# Mutating a nanobody against a helical protein from Mucilaginibacter

The surface this nanobody covers is mostly helix. One stretch offers leucines and alanines interspersed with charged side chains, and a second, further along the chain, is richer in polar residues. They belong to a Mucilaginibacter protein annotated as a viral A-type inclusion protein, and our sequence may be just one domain of it.

Target: MKKISIVLLTAFILSGCGDKRAEQKAILGDVLKIHEKVMSDDEQLTKNKMQLDTIIKENKLSKLDSAKLLSAKLVAADSLMDKWMHDFEPDQTKKSTEDAVVYMKAQKKQIMAIDSELNAAVKESNQYLIKVKSK

Starting nanobody: QVQLVESGGGLVQAGGSLRLSCAASGYISSISVMGWFRQAPGKEREGVAAMPSSVDVALYADSVKGRFTISRDKGKNTVYLQMDSLKPEDTATYYCAALVPNSDDELELQWGQGTQVTVSS

Here is the predicted structure of the unmutated complex.
């Protein structure tokens, strides 16, 4: 009876002590998952930019200015991703638990916005490239 | 439909500055990218600067980097082109452009009427 009670109390205490760090680590997990998705989408972004650059260089289409604006949108999305990756600091152990959670929430918001911009840029460039190739 | 109105062109001496404005109206929530193009007499139209609607990232042609700045007033859907250290080679008609979906969700360019910038030596 005492041995079982001590084990249960120890397990409860260890679980309770991890709540603030568990929240920070859970948010970090979300950030890293979104980042993996962003990196996967970046392959398609790069492919689309190469195709747009070829179209712009060949100067064959009456809609060349649309390709230039779409290329700018792709470059903008990629630059946001590159800056975020450069600035992101996954190790927050030198901050208080509260400051680490605030940082990670801000980072999650930023990477979600980058994901949204990449998705839009890929979708729009896909639609343009499909249309140009079909005619 | 989106309508674009440029303003701020004029005559300026080399080394001077001008600020162009482009006010967008109509179905402005659909705008994907806004930018500036220019066309000098006898030359092809070229891109100058661009800014996607959803992010504050600016892109520039190499010939204007460090001298021109594109910015946006989010409250009025107005895009600006601050042109500093102007050179005679910057003399052109400057056009605002917006990339927007049409009724078939295909992206099309909408153009302003253009504003003349003349840089004298």
């Amino acid at each position: 009876m005492k041995k079982i009670s001590i084990v249960l109390l120890t397990a409860f205490i260890l679980s309770g002590c991890g709540d603030k760090r568990a929240e920070q680590k859970a948010i970090l997990g979300d950030v890293l998952k979104i980042h993996e998705k962003v990196m996967s989408d970046d392959e398609q972004l790069t492919k689309n930019k190469m195709q747009l650059d070829t179209i712009i260089k060949e100067n064959k289409l009456s809609k060349l200015d649309s390709a230039k604006l779409l290329s700018a949108k792709l470059v903008a999305a990629d630059s946001l991703m590159d800056k975020w990756m450069h600035d992101f600091e996954p190790d927050q152990t030198k901050k208080s638990t509260e400051d680490a959670v605030v940082y990670m929430k801000a980072q999650k918001k930023q990477i979600m916005a980058i994901d949204s911009e990449l998705n839009a840029a890929v979708k729009e460039s896909n639609q343009y490239l499909i249309k140009v190739k079909s005619k | 439909q989106v309508q674009l109105v440029e303003s701020g062109g004029g005559l300026v001496q080399a080394g001077g500055s001008l600020r162009l404005s482009c006010a967008a109206s109509g179905y402005i929530s659909s705008i994907s990218v806004m930018g500036w193009f220019r066309q000098a007499p006898g030359k092809e139209r070229e891109g100058v600067a661009a800014m996607p609607s959803s992010v504050d990232v600016a892109l520039y042609a190499d010939s204007v980097k460090g001298r021109f700045t594109i910015s946006r007033d989010k409250g009025k859907n107005t895009v600006y082109l601050q042109m500093d250290s102007l050179k005679p080679e910057d003399t052109a008609t400057y056009y605002c452009a917006a990339l927007v979906p049409n009724s078939d969700d295909e992206l099309e360019l909408q153009w302003g009427q253009g504003t003349q910038v003349t840089v004298s030596s």

Residues are numbered sequentially along each chain, with no antibody numbering scheme. All structures here are computer models, and all binding effects are predicted from them rather than measured. Each design mutates the running best, initially the starting nanobody, and is compared with it.

Design 1. Ser32Gln with Leu99Ser is predicted to make a far worse binder. In the starting model, Ser32 in CDR1 hydrogen-bonds to the target's Lys73 and Glu124, bridging the helical stretches, while Leu99 in CDR3 rests against the target's Ser66, Leu69 and Leu70. The mutations lengthen the bridging residue and remove a hydrophobic one. Either could hurt, but the variant cannot be placed reliably, so its contacts offer no explanation.

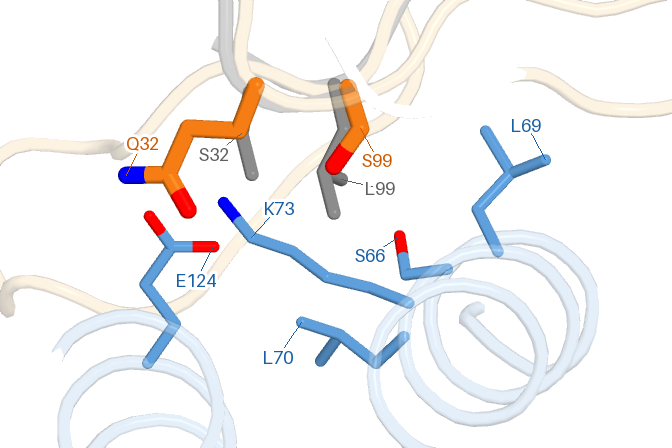
Leu99Ser and Ser32Gln laid onto the earlier pose near target Ser66, Leu69, Leu70, Lys73 and Glu124, with old side chains gray, new ones orange and target residues blue. Only one of the repeated predictions is pictured each time, with dashes for its possible hydrogen bonds; the description keeps to bonds found in a majority of the models.

Design 2. With Val57Ile, the complex is expected to form about as readily. This CDR2 residue lies against the target's Ala76 and Leu80 both before and after. Isoleucine is branched and hydrophobic like valine, and its extra carbon finds no new partner. The running best stays as it is.

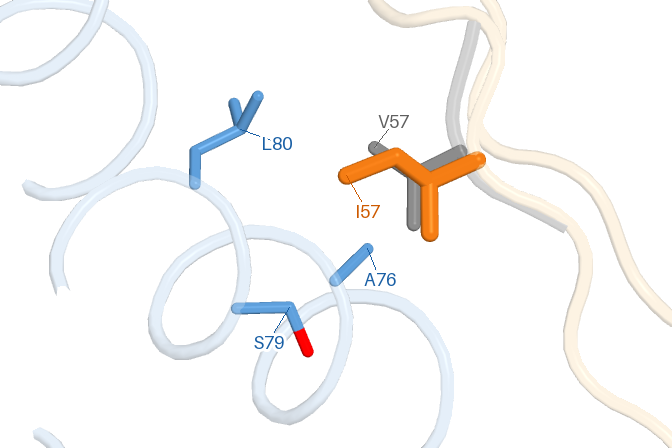
Val57Ile beside target Ala76, Ser79 and Leu80.

Design 3. Scoring Ser53Thr suggests essentially unchanged binding. Neither serine nor threonine makes a lasting contact with the target from this CDR2 position, so the added methyl group probably has little to act on. The mutation is set aside.

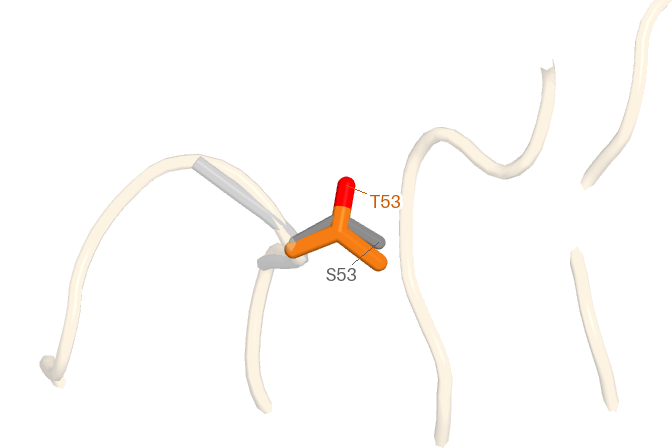
Ser53Thr, with no target residue near enough to be drawn.

Design 4. Val55Tyr with Glu106Asp makes for a worse binder in the prediction. Val55 in CDR2 sits against the target's Leu80 and Glu117. Tyrosine keeps those neighbors, adds the target's Ala76 and Ala77, and hydrogen-bonds to the backbone of its Lys73. In CDR3, Asp106 preserves the glutamate's salt bridge to target Lys131. The contacts don't account for the decline, a reminder that touching more of the target need not mean fitting it better.

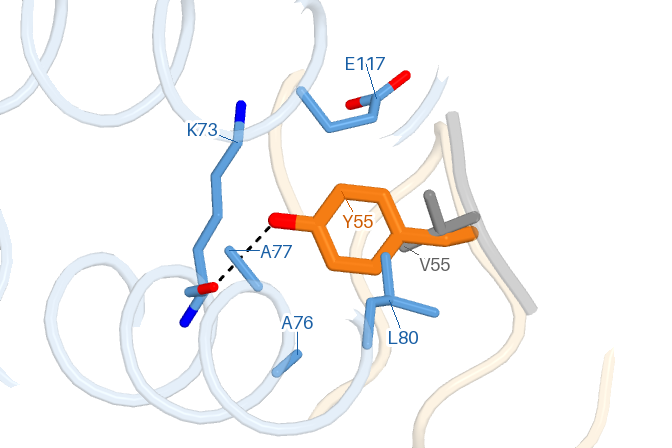
Val55Tyr among target Lys73, Ala76, Ala77, Leu80 and Glu117.

Design 5. If the binder undergoes Glu106Gly, the modelled complex forms about as readily. Glycine gives up the salt bridge and only grazes the target's Lys131. That ion pair seems to be worth little, perhaps because water competes well for both charges. This also casts some suspicion on the tyrosine in design 4. The running best keeps Glu106.

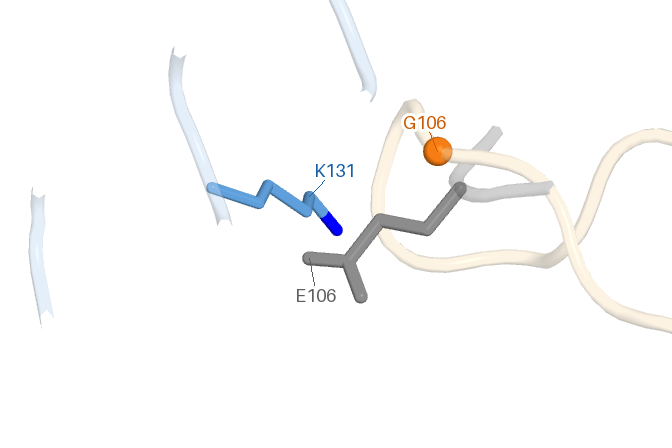
Glu106Gly next to target Lys131.

Design 6. Scoring Ala97Tyr suggests far poorer binding. Ala97, at the base of CDR3, only brushes the target's Leu69, and with tyrosine there the model finds no dependable arrangement of the complex. A plausible reading is that the ring has no room, either against the target or within the nanobody.

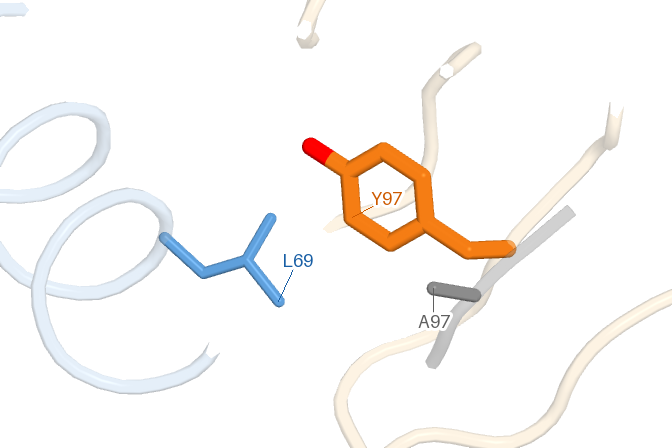
Ala97Tyr near target Leu69.

Design 7. Val55Leu with Leu99Phe makes for a worse predicted binder. Leu55 adds the target's Ala76 to the contacts valine had, but Phe99 keeps only target Leu69, losing Ser66 and Leu70. The whole nanobody shifts. Its Val33 and Phe37 come away from target Leu69, Phe37 also leaves target Asp65, and its Asp105 meets target Lys123. Both new residues are still hydrophobic, so shape is the likely problem, though the two changes can't be separated.

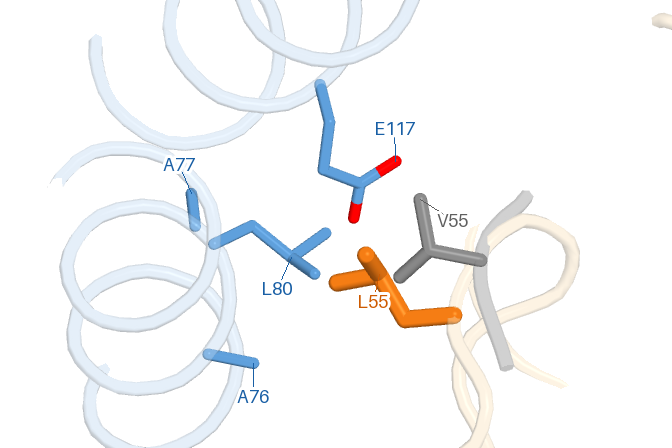
Val55Leu with target Ala76, Ala77, Leu80 and Glu117.

Design 8. With Pro101Phe and Leu109Met, the complex is predicted to form more readily. Both sit in CDR3. Pro101 has no stable contact, whereas phenylalanine lies against the target's Glu124. Met109 retains leucine's contacts with target Asp65 and Leu69 and also reaches Ser66. Either may help by covering more surface, since even polar side chains have carbon atoms to lean on. The pair is carried forward as the new running best.

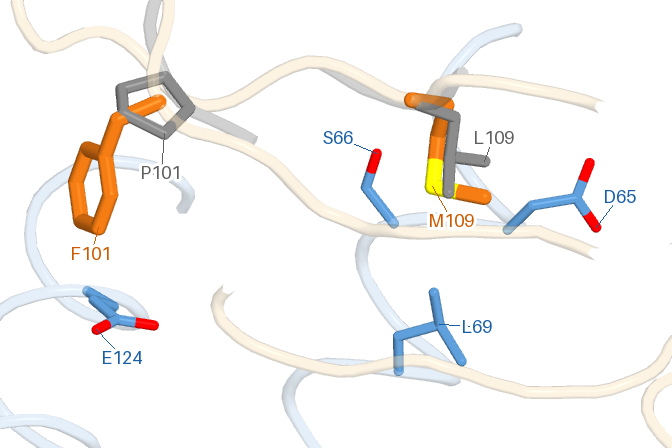
Leu109Met and Pro101Phe with target Asp65, Ser66, Leu69 and Glu124.

Design 9. Scoring Val33Phe with Leu99Met suggests much poorer binding. In the running best, Val33 in CDR1 touches the target's Leu69 and Lys73, and Leu99 meets that same leucine along with target Ser66 and Leu70. The variant has no trustworthy pose. Putting a ring and a longer, flexible chain around one target leucine may spoil a close fit.

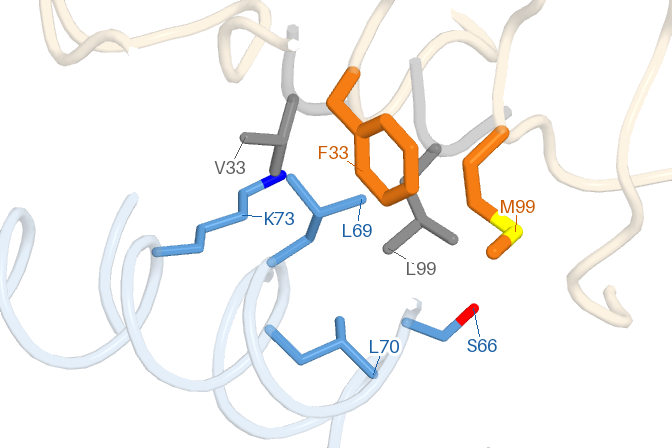
Leu99Met and Val33Phe around target Ser66, Leu69, Leu70 and Lys73.

Design 10. Leu99Phe with Leu107Val is predicted to make a far worse binder. Before the change, Leu107 in CDR3 lies against the target's Glu124 and hydrogen-bonds through its backbone to target Gln127. Afterward the binding mode is too uncertain to read. Valine shortens the reach toward that helix, while phenylalanine again replaces the leucine nestled against target Leu69 and Leu70, and either could be responsible.

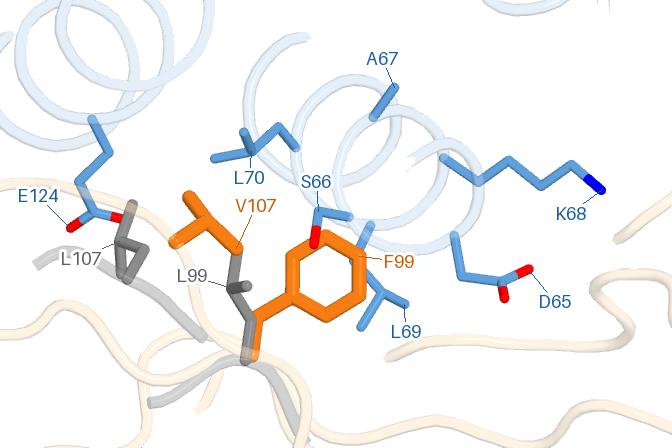
Leu99Phe and Leu107Val laid onto the earlier pose, with target residues including Ser66, Leu69, Leu70 and Glu124.

Design 11. After Ala97Ser, the complex is expected to form about as readily. Alanine has no consistent target contact in the running best, and serine just skims the target's Leu69. Taken with design 6, this suggests that the position accepts a small side chain, polar or not, but has little room for bulk. Ala97 stays.

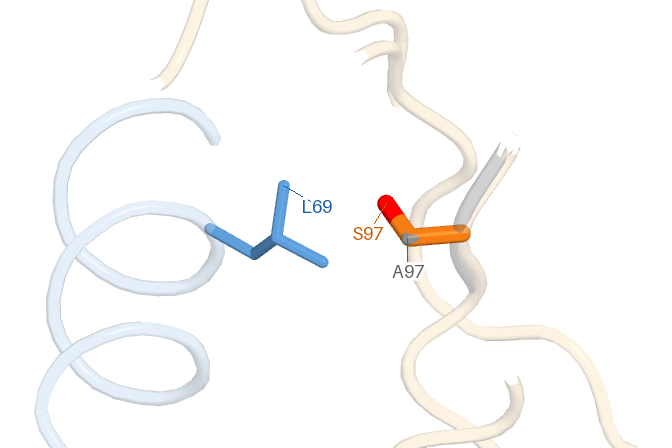
Ala97Ser near target Leu69.

Design 12. Scoring Ser53Thr with Met109Val suggests better binding. Thr53 still stands clear of the target. Val109 touches the target's Asp65, Ser66 and Leu69 just as methionine does, and the nanobody's framework residue Phe37 gains a contact with target Lys68. Since Ser53Thr alone made little difference in design 3, valine is the likelier cause, although that test used an earlier background. Its compact shape may let the framework settle closer to the helix. Both mutations join the running best.

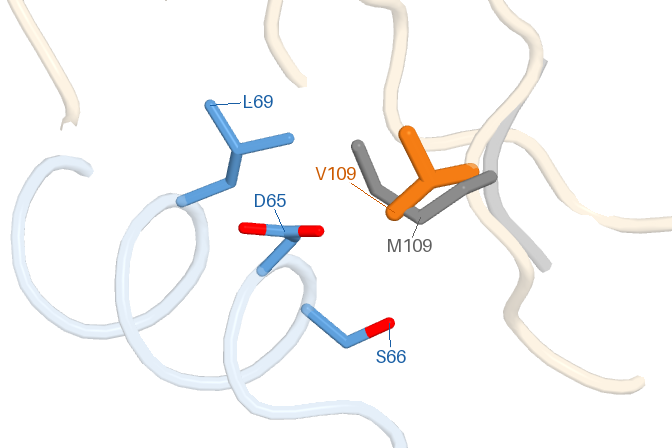
Met109Val against target Asp65, Ser66 and Leu69.

Design 13. Ser32Gln with Leu99Phe makes for a far worse binder in the prediction. The mutations replace the serine linking target Lys73 and Glu124 and the leucine covering target Ser66, Leu69 and Leu70. No convincing complex emerges. Each has already appeared in an unfavorable pair, and combining them cannot tell us which costs more.

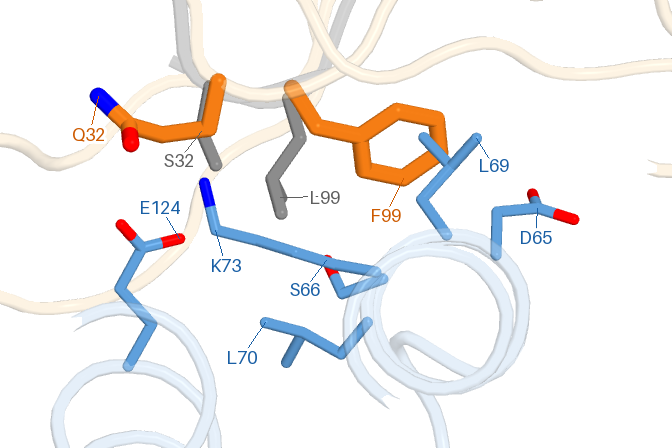
Leu99Phe and Ser32Gln laid onto the earlier pose, with target residues including Leu69, Leu70, Lys73 and Glu124.

Design 14. If the binder undergoes Ser54His and Val57Ile, the modelled complex forms about as readily. Ser54 in CDR2 hydrogen-bonds to the target's Glu117, which histidine hardly reaches. Ile57 adds target Ser79 to its contacts with Ala76 and Leu80. Because Val57Ile was neutral alone, the serine's hydrogen bond looks dispensable, though a small loss and gain could be cancelling. Neither mutation is kept.

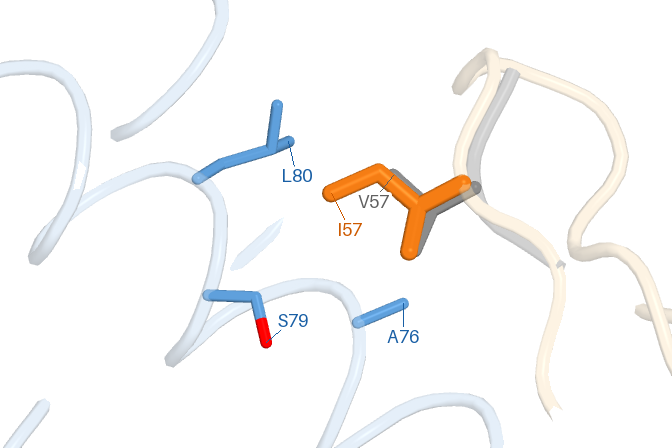
Val57Ile alongside target Ala76, Ser79 and Leu80.

Design 15. Scoring Leu59Met with Leu99Glu suggests far poorer binding. The nanobody's Leu59, in CDR2, covers a nonpolar patch formed by the target's Ala72, Val75 and Ala76. The variant cannot be positioned with any certainty. Methionine is a fairly mild substitution, whereas glutamate would press a charge against target Leu69 and Leu70, so chemistry makes Leu99Glu the stronger suspect.

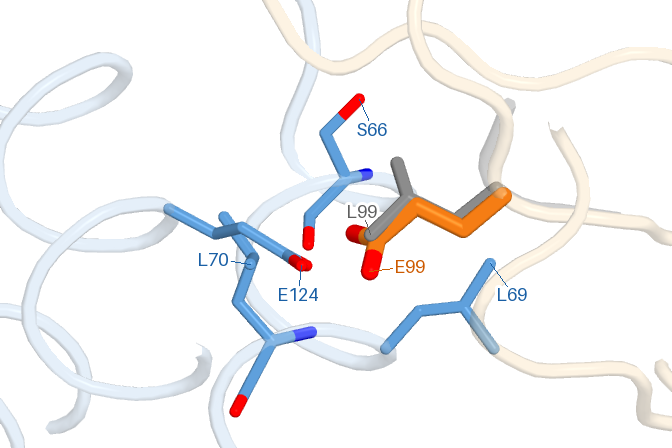
Leu99Glu laid onto the earlier pose near target Ser66, Leu69, Leu70 and Glu124.

Design 16. Ser32His with Val55Asn is predicted to make a much worse binder. Locally, little looks amiss. His32 keeps the hydrogen bonds to target Lys73 and Glu124 and also leans on the glutamate, while Asn55 keeps valine's neighbors and adds a hydrogen bond to target Glu117. Elsewhere, the nanobody's Leu107 gains target Tyr128, but its Phe37 leaves target Lys68, its Glu44 loses a hydrogen bond to target Asn59, and its Asp105 backbone loses one to target Gln127. The larger histidine may nudge the interface out of place, or the polar asparagine may sit poorly against target Leu80.

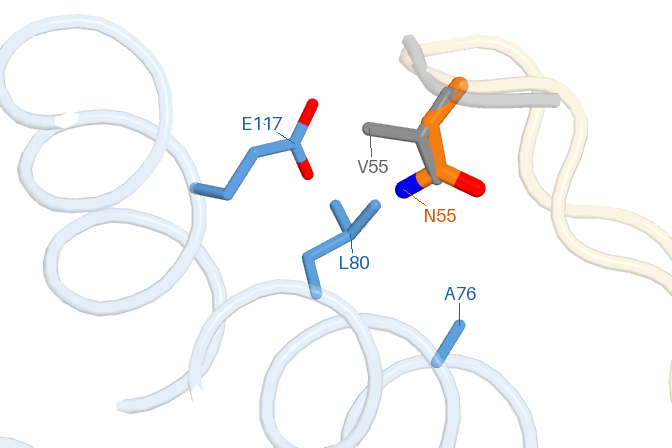
Val55Asn with target Ala76, Leu80 and Glu117.

Design 17. With Ser32Tyr and Glu106Leu, the complex is expected to form far less readily. The running best uses these positions for hydrogen bonds to target Lys73 and Glu124 and a salt bridge to target Lys131, and the variant yields no reliable pose. Losing that salt bridge mattered little in design 5, which points toward the bulky tyrosine, although leucine at 106 is untested alone.

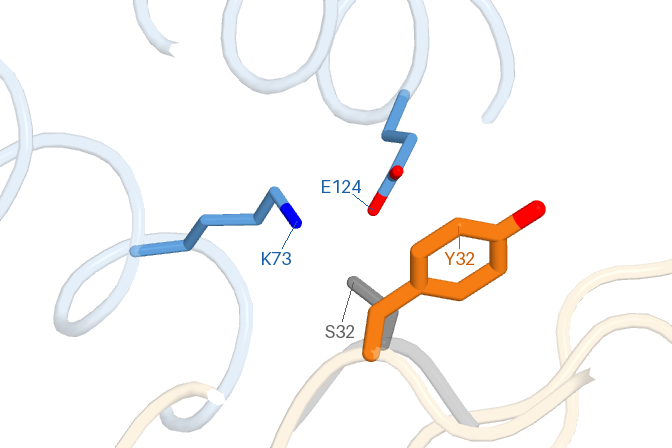
Ser32Tyr laid onto the earlier pose by target Lys73 and Glu124.

Design 18. Scoring Leu107Trp suggests better binding. Leucine touches the target's Leu70, Glu124 and Gln127, with a backbone hydrogen bond to the last. Tryptophan gives up Leu70 but lies against target Glu124 and Tyr128, and hydrogen-bonds to Gln127 and the backbone of Glu124. Its own backbone bonds to target Ser66. Nearby, the nanobody's Phe101 moves from target Glu124 to Gln127 and its Asp104 backbone bonds to target Lys131, while the hydrogen bonds from its Glu44 and Asp105 disappear. A broad ring that can also donate a hydrogen bond seems well suited to this partly aromatic, partly polar surface. The mutation is kept.

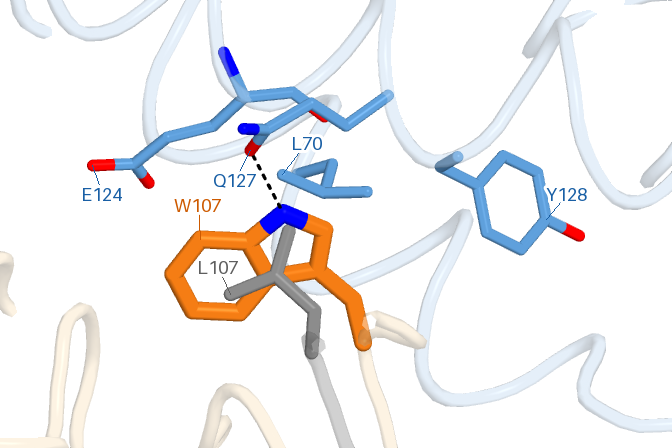
Leu107Trp with target Leu70, Glu124, Gln127 and Tyr128.

Design 18 is the best overall, with a confidently modelled interface and far better predicted binding than the starting nanobody. Relative to the start, it carries Ser53Thr, Pro101Phe, Leu107Trp and Leu109Val.

Final nanobody: QVQLVESGGGLVQAGGSLRLSCAASGYISSISVMGWFRQAPGKEREGVAAMPTSVDVALYADSVKGRFTISRDKGKNTVYLQMDSLKPEDTATYYCAALVFNSDDEWEVQWGQGTQVTVSS

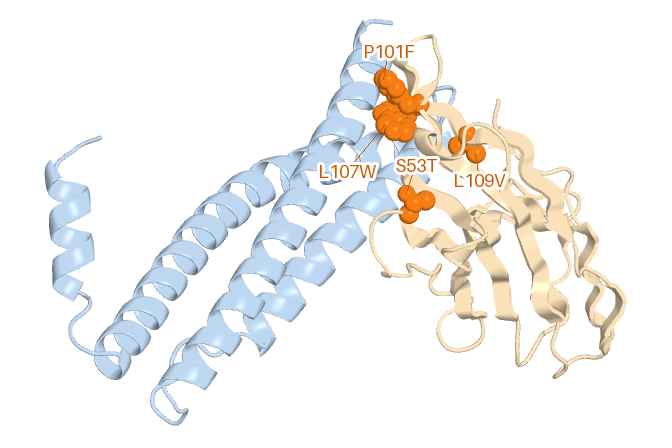
The final complex, with the target pale blue, the nanobody pale orange and side chains that differ from the start as orange spheres.

So what does this target want? The predictions favor a close-fitting hydrophobic cover along its first helical stretch. The nanobody's Val33, Phe37, Leu99 and Val109 surround target Leu69, while its Pro52, Val55, Val57 and Leu59 follow the helix from Ala72 to Leu80. Leucine at 99, valine at 55 and a small serine at 32, bridging target Lys73 and Glu124, are the safest choices. Every design that replaced one of them fared worse, though always with a second mutation alongside.

The predicted gains center on CDR3. Tryptophan at 107, facing target Glu124, Gln127 and Tyr128, is the one improvement shown in isolation. Compact valine looks preferable to methionine at 109, and phenylalanine at 101 belongs to a favorable pair. The nanobody's polar contacts from Ser54 and Glu106 appear to matter less, and position 57 takes valine or isoleucine. The predictions argue against bulk at 97, probably against it at 32 and 33 too, and against a polar or charged residue at 99. They also give no reason to add contacts for their own sake when the rest of the interface loosens in exchange.